# Nanobody variants against an acylphosphatase-2-like protein

Target, an acylphosphatase-2-like protein from Bilateria: MATGGKAESKTSVDFEVFGKVQGVFFRKNTQKTALSHGIVGWVKNTSQGTVQGQCQGTESKMKIMKEWLSKVGSKKSRIDNCDFKNERNIQSFEYRSFKITH

Starting nanobody (VHH): AVQLQASGGGFVQPGGSLRLSCAASGFPFSIRSMGWFRQAPGKEREFVSYISYLEGETYYADSVKGRFTISRDNSKNTVYLQMNSLRAEDTATYYCAKYRAPRDYSSASSVDYWGQGTQVTVSS

Predicted structure:
């Protein structure tokens, strides 16, 4: 039987976003949205034209962040698909902030 | 299910004030832009005001600039419209709107859910 409090459970997920997601401030808005919801991790553009990264946060905030990555995006972006992988519970956050990397 | 429950309408004399509220549920309010549209009898639904979810950017129809103020409270999942210096031409049903994404704020086609509306009547 699963244990742990709903408000204190922490999760980690890797993501990759497909579509018109480079050159449209997607990474900047990912960082802003993550920081406003207490999400830590990183985001970058790939050579394949996608945006990928990792998010860590409390379960309720991660649900919000995953919806943003898959359904909302930045003003000029078009999200065709968003893959989530390696979703897992974690005991503590592995980052102190949310950074755009290269 | 998405719900947008608008309230605060009523009858007011020209020059008066009203404050509309729209309580939202059924979606992550903190990542959705919100707005107000209005529809007078015999007219098409028209844009009134918009507030972005991320940095609180606001936009207004020219006819209401300087008189109306949109705001939001994410802790209460509520968007507000303060309407001052009301005129007879402001008489309409006011609809709270949930945007799909933060784009084309003045277009009704950018709205993915409408509230049932609240009536505002400004009469001398």
């Amino acid at each position: 039987m699963a244990t742990g409090g709903k408000a204190e459970s922490k999760t980690s997920v890797d993501f990759e976003v497909f579509g018109k997601v480079q050159g449209v401030f997607f990474r900047k808005n990912t960082q802003k949205t993550a920081l406003s919801h207490g999400i830590v991790g990183w985001v970058k553009n790939t050579s394949q034209g996608t945006v990928q990264g990792q998010c860590q946060g409390t379960e309720s905030k991660m649900k919000i962040m995953k919806e943003w990555l898959s359904k909302v995006g930045s003003k000029k972006s078009r999200i065709d698909n968003c893959d989530f992988k390696n979703e897992r519970n974690i005991q503590s956050f592995e980052y102190r902030s949310f950074k755009i990397t290269h | 299910a998405v719900q947008l429950q608008a309230s605060g309408g009523g009858f007011v004399q020209p020059g008066g004030s009203l404050r509309l509220s729209c309580a939202a549920s059924g979606f992550p309010f903190s990542i959705r832009s919100m707005g107000w549209f209005r529809q007078a009898p015999g007219k098409e639904r028209e844009f009134v005001s918009y507030i972005s979810y991320l940095e609180g950017e606001t936009y207004y129809a020219d006819s209401v600039k300087g008189r109306f103020t949109i705001s939001r409270d994410n802790s209460k999942n509520t968007v507000y419209l303060q309407m001052n210096s009301l005129r007879a031409e402001d008489t309409a049903t006011y609809y709270c709107a949930k945007y799909r994404a933060p784009r084309d704020y003045s277009s009704a086609s950018s709205v993915d859910y409408w509230g049932q509306g609240t009536q505002v009547t400004v009469s001398s």

The target site comprised helical residues (Asn29, Lys32, Thr33, Ser36, His37, Lys63, Ile64, Glu67, Trp68, Lys71, Val72) and loop residues (Gly73, Ser74, Lys75, Ser77). Both chains were numbered sequentially, without an antibody scheme. All structures were predicted and all effects computed by comparing the modelled interfaces; nothing was measured.

In the starting design, the binder's CDR1 lay against target His37 and the stretch from Ile64 to Val72. CDR2 met target Lys32, Trp68 and Val72, while CDR3 reached the loop backbone at Lys75 and Ser77. Each variant was ranked against the parent sequence, meaning the best design up to that point. All mutations were in the binder.

## Y53K

Tyr53 in CDR2, which hydrogen-bonded to target Trp68 and rested against Trp68 and Val72, was changed to lysine. The variant came out behind in the prediction. It could not be placed reliably on the target, so its contacts were unknown. A flexible, charged chain was probably a poor substitute for a ring on this largely nonpolar patch.

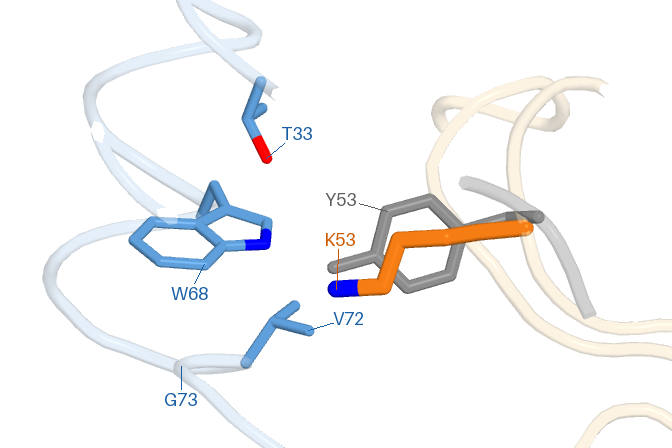
Y53K laid onto the earlier design's pose, with the old side chain gray, the new one orange and target Thr33, Trp68, Val72 and Gly73 blue. Throughout, dashed lines are the polar contacts of just the one model drawn; the description keeps to bonds found in a majority of the models.

## R32Y

Binder Arg32 in CDR1 formed a salt bridge with target Glu67 and touched Val72. With tyrosine in its place, the nanobody was a far better predicted binder and became the parent sequence. Tyr32 hydrogen-bonded to Glu67 and lay against both Glu67 and Val72. The rigid ring may have fitted the helix surface better while still offering the carboxylate a polar partner.

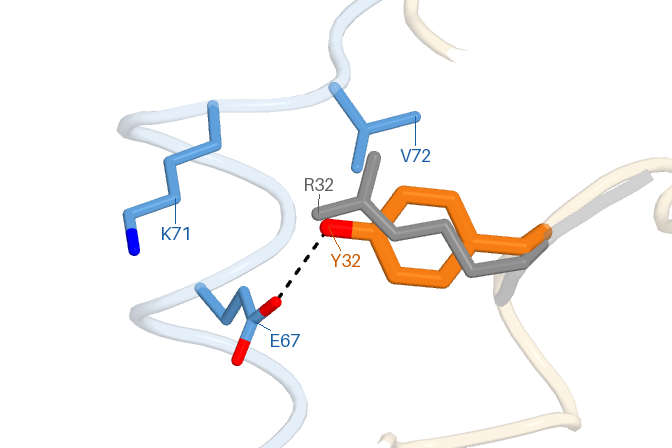
R32Y with target Glu67, Lys71 and Val72.

## P28Y

Tyrosine replaced Pro28, a CDR1 residue that sat against target Ile64 and Glu67. The predicted effect was positive, and the mutation was carried forward. Tyr28 kept those contacts and also reached target Lys63, suggesting that the larger ring covered more of the helix.

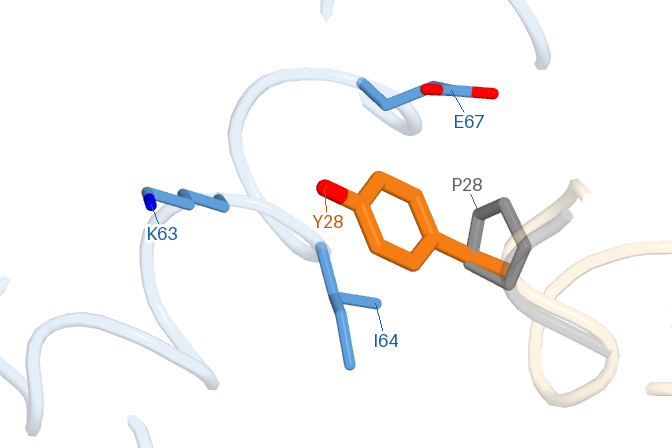
P28Y with target Lys63, Ile64 and Glu67.

## Y28D

The new Tyr28, lying across target Lys63, Ile64 and Glu67, was exchanged for aspartate. This variant fell far behind in the prediction, and its binding orientation was uncertain. Removing the ring and putting a negative charge near Glu67 could both have contributed.

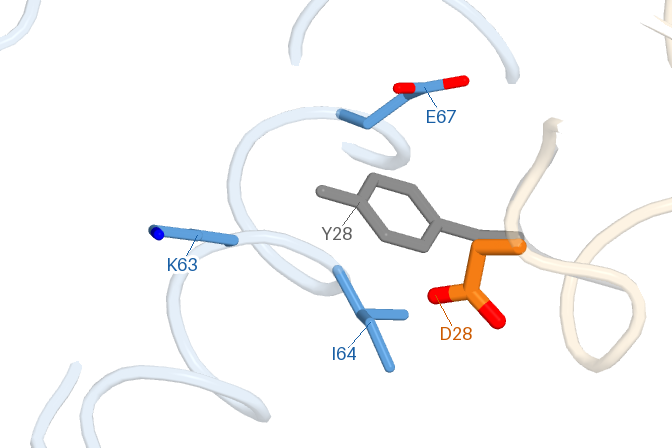
Y28D laid onto the earlier design's pose, with target Lys63, Ile64 and Glu67.

## S30I

Ser30 in CDR1, hydrogen-bonded to target His37, was mutated to isoleucine. The change was predicted to be very harmful, and no dependable arrangement of the complex emerged. The isoleucine side chain cannot form hydrogen bonds, and its branched bulk may also have crowded the histidine.

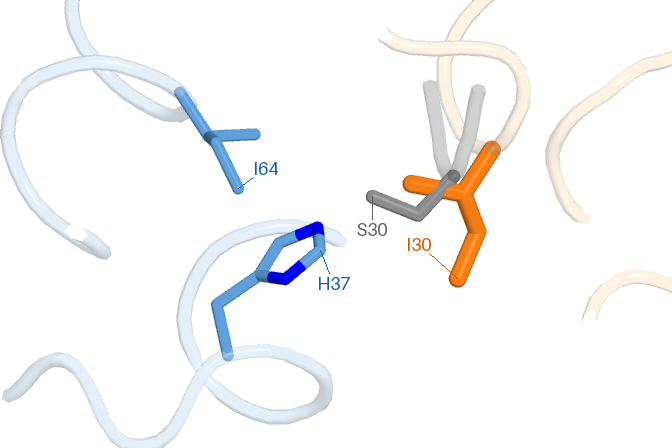
S30I with target His37 and Ile64.

## S30Q

The same serine, the partner of target His37, was next changed to glutamine. The result was a much poorer predicted binder, again without a trustworthy placement. Because glutamine can form hydrogen bonds, polarity alone appeared insufficient, and the side chain was probably too long for the space.

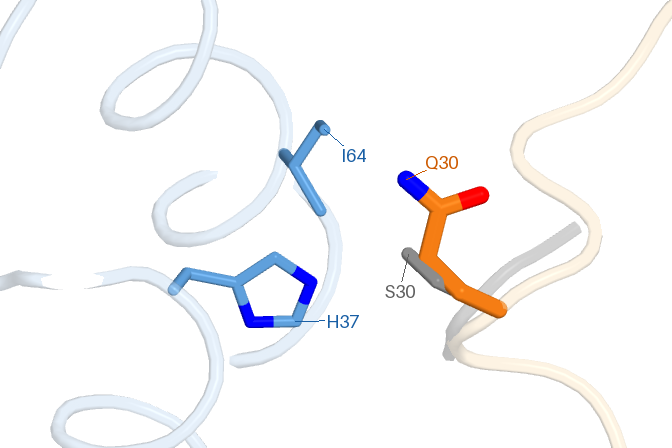
S30Q with target His37 and Ile64.

## S30D

Aspartate was also substituted for Ser30 opposite target His37. The predicted effect was negative, though less so than with isoleucine or glutamine, and serine stayed. Asp30 retained the hydrogen bond and pressed against the histidine. A short polar group thus seemed to preserve the geometry, with the remaining penalty perhaps arising from partial burial of a charge.

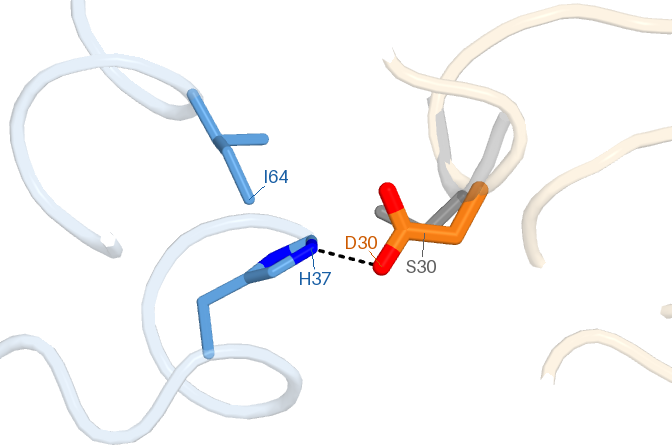
S30D with target His37 and Ile64.

## L54D

Leu54 in CDR2, then in contact with target Asn29 and Lys32, was replaced by aspartate. The variant came out behind in the prediction. Asp54 formed a salt bridge with Lys32 but no longer touched Asn29. Binder Glu55 lost its own bridge and packing with Lys32, while binder Ile31 gained contact with target Val72 and binder Glu57 paired with target Lys75. In effect, Lys32 swapped acidic partners, which probably did not repay the loss of leucine's nonpolar surface.

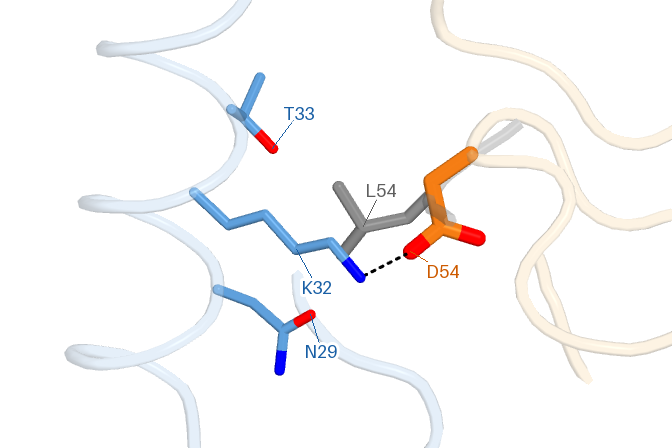
L54D with target Asn29, Lys32 and Thr33.

## Y53F

Phenylalanine removed only the hydroxyl of binder Tyr53, the residue that hydrogen-bonded to target Trp68 and lay against Trp68 and Val72. The predicted effect was strongly negative, and the binder's position could not be assigned with confidence. Together with Y53K, this suggested a need for a hydroxyl held in place by a ring. With neither variant reliably placed, it was unclear why phenylalanine cost more.

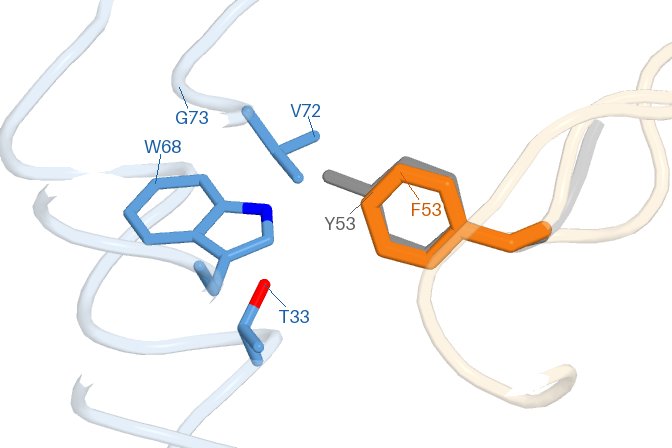
Y53F with target Thr33, Trp68, Val72 and Gly73.

## A101L

Ala101 in CDR3, which only grazed target Val72, was enlarged to leucine. The mutation was predicted to be harmless but brought no clear gain, and it was not kept. Leu101 merely brushed target Lys71 and Val72, so the extra bulk apparently found no pocket to fill.

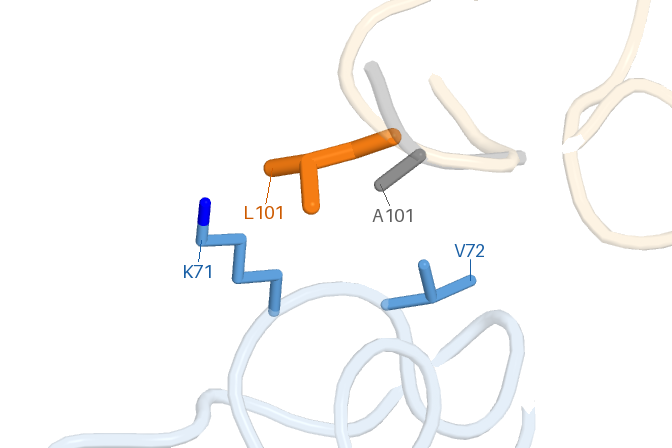
A101L with target Lys71 and Val72.

## Y28S

Serine replaced binder Tyr28, whose ring covered target Lys63, Ile64 and Glu67. This gave a poorer predicted binder. Ser28 still touched Ile64 and made a hydrogen bond to Glu67, but the packing against Lys63 and Glu67 was gone. Broad coverage seemed to be worth more here than an added polar bond.

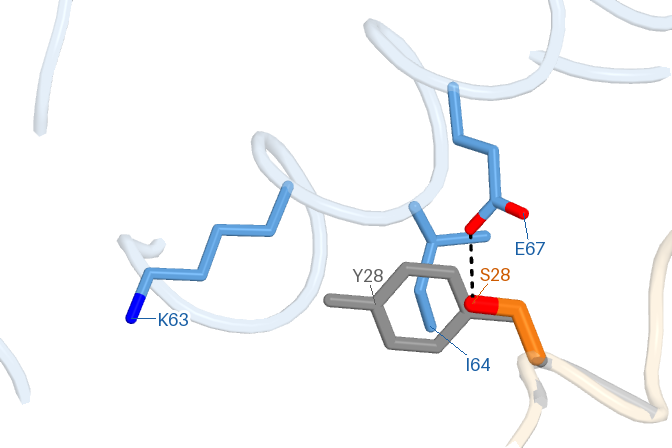
Y28S with target Lys63, Ile64 and Glu67.

## S33D

Binder Ser33 in CDR1 had no consistent contact with the target and was changed to aspartate. The variant came out ahead in the prediction and became the parent sequence. Asp33 itself only skimmed target Lys75, but binder Tyr50 now leaned on that lysine, binder Glu57 formed a salt bridge with it, and binder Ile31 reached target Val72. The added negative charge may have helped settle Lys75 against the nanobody.

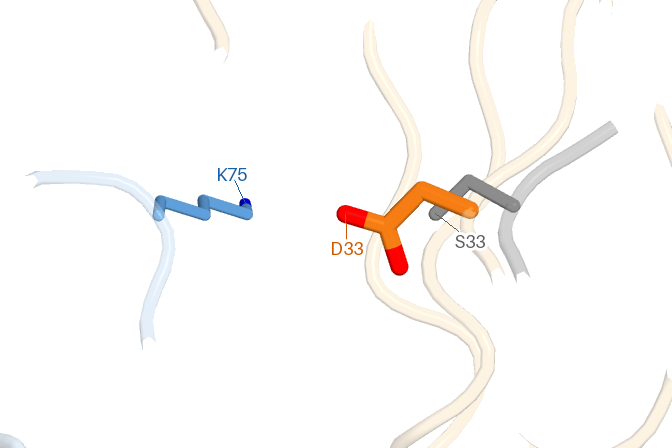
S33D with target Lys75.

## Y28S in the Asp33 background

Tyr28, still against target Lys63, Ile64 and Glu67, was changed to serine in the updated parent sequence. Once more the predicted effect was negative. Ser28 again touched Ile64 and hydrogen-bonded to Glu67, and this time binder Glu55 also lost its packing with target Lys32. The preference for the ring therefore appeared to hold with or without Asp33.

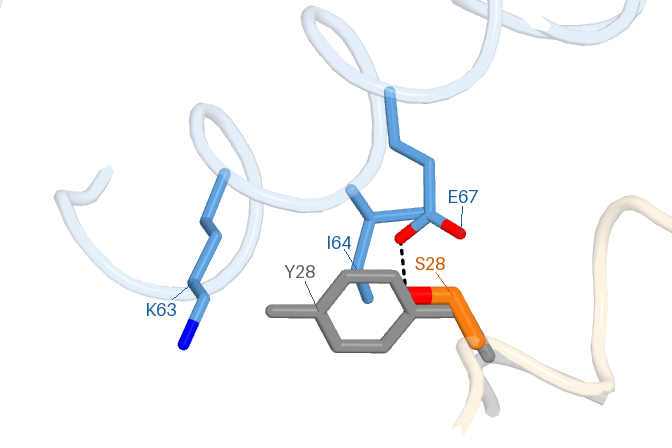
Y28S with target Lys63, Ile64 and Glu67.

## R103Y

Arg103 in CDR3, by then in only marginal contact with target Lys75, was mutated to tyrosine. The variant came out about level in the prediction, and arginine was retained. Tyr103 lay against Lys75, bonded to it backbone to backbone, and made a backbone hydrogen bond with target Lys76. Binder Ala101 gained contact with target Lys75, and binder Pro102 with Lys76 and Ser77. However, binder Tyr53 lost its packing with target Trp68, and Glu55 lost its packing and salt bridge with target Lys32. Gains in CDR3 were plausibly cancelled by losses in CDR2.

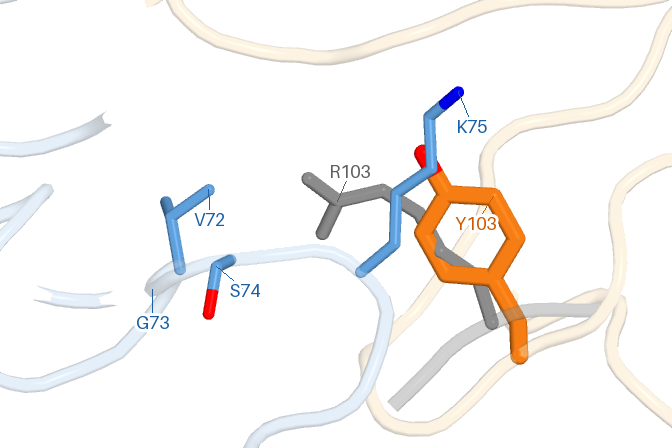
R103Y with target Val72, Gly73, Ser74 and Lys75.

## Y32F

Binder Tyr32, which hydrogen-bonded to target Glu67 and rested on Glu67 and Val72, was converted to phenylalanine. Removing the hydroxyl was predicted to be harmful. Phe32 kept only the Val72 contact, implying that tyrosine's advantage depended partly on its bond to Glu67.

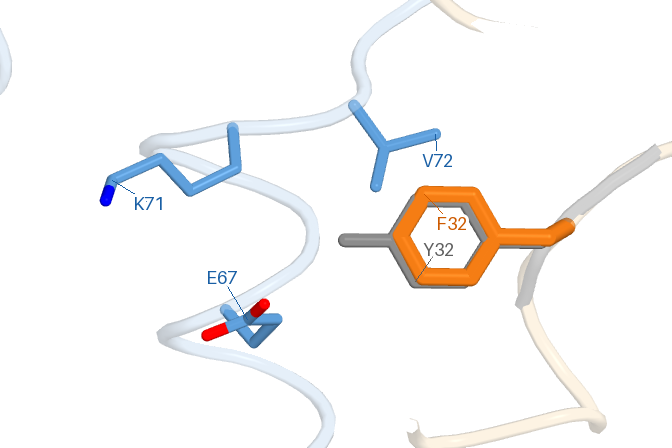
Y32F with target Glu67, Lys71 and Val72.

## D33L

Leucine took the place of binder Asp33, which lightly touched target Lys75. The prediction put the variant behind the parent sequence. Leu33 made no lasting target contact, and packing was lost between binder Ile31, Tyr50 and Glu55 and target Val72, Lys75 and Lys32, respectively. This was consistent with aspartate supporting other contacts indirectly.

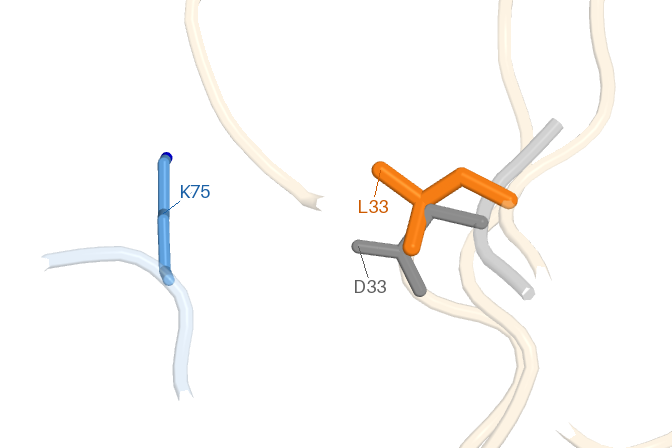
D33L with target Lys75.

## D33I

Binder Asp33, at the edge of target Lys75, was then changed to isoleucine. This too was a poorer predicted binder. Ile33 did not engage the target steadily, binder Tyr50 parted from Lys75, and binder Tyr53 lost the hydrogen bond and packing it had by then with target Thr33. Since serine, leucine and isoleucine all ranked below aspartate, charge was the likeliest source of its benefit.

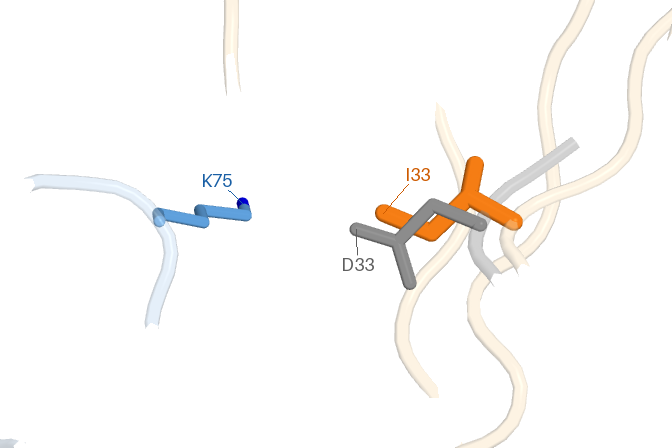
D33I with target Lys75.

## G56D

Gly56 in CDR2, which had no persistent target contact, was replaced by aspartate. The mutation was predicted to be helpful and was kept. Asp56 formed a salt bridge with target Lys32, while binder Glu55 gave up its bridge and packing there and binder Tyr50 lost contact with target Lys75. Unlike L54D, this supplied a new acidic partner while leaving Leu54 in place. The new bridge may have had better geometry, although the contacts alone did not explain the gain.

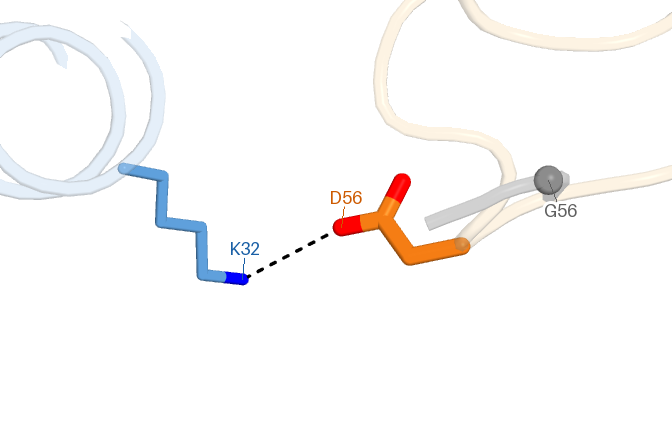
G56D with target Lys32.

## P28Y/R32Y/S33D/G56D

The best design overall had this sequence: AVQLQASGGGFVQPGGSLRLSCAASGFYFSIYDMGWFRQAPGKEREFVSYISYLEDETYYADSVKGRFTISRDNSKNTVYLQMNSLRAEDTATYYCAKYRAPRDYSSASSVDYWGQGTQVTVSS

It was a far better predicted binder than the starting nanobody, and its interface was modelled with confidence. R32Y was the largest favorable step.

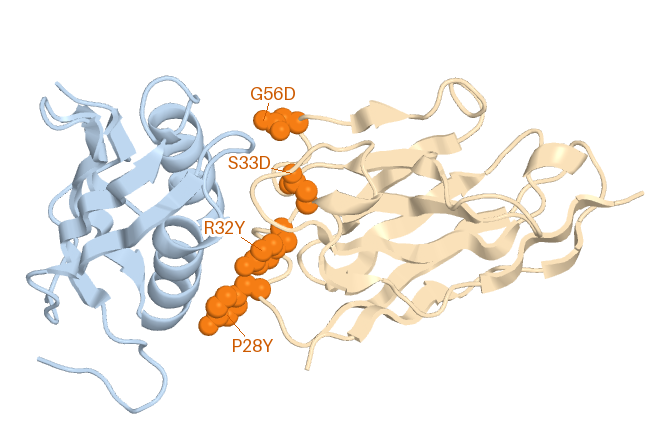
The whole final complex, with the target pale blue, the binder pale orange and the side chains of P28Y/R32Y/S33D/G56D as orange spheres.

## What the target wants from a binder

The predictions favored aromatic coverage of the target surface from Ile64 to Val72, supplied by binder Tyr28, Tyr32 and Tyr53 alongside the nonpolar Ile31, which was never varied. Position 28 appeared to need a broad ring. Positions 32 and 53 also needed the hydroxyl, with Tyr32 bonding to target Glu67 and Tyr53 to target Thr33 and Trp68. Opposite target His37, position 30 did best with a small, neutral serine.

Around the target's lysines, the predictions favored acids added without sacrificing packing: Asp56 together with Leu54 at target Lys32, and Asp33 and Glu57 near target Lys75. In CDR3, Ala101 and Arg103 met target Val72 and Lys75, and the replacements tried there offered no net benefit.

The predictions disfavored serine or aspartate at binder position 28, larger or charged residues at 30, phenylalanine or a basic residue in place of Tyr32 or Tyr53, aliphatic residues at 33, and trading Leu54 for aspartate.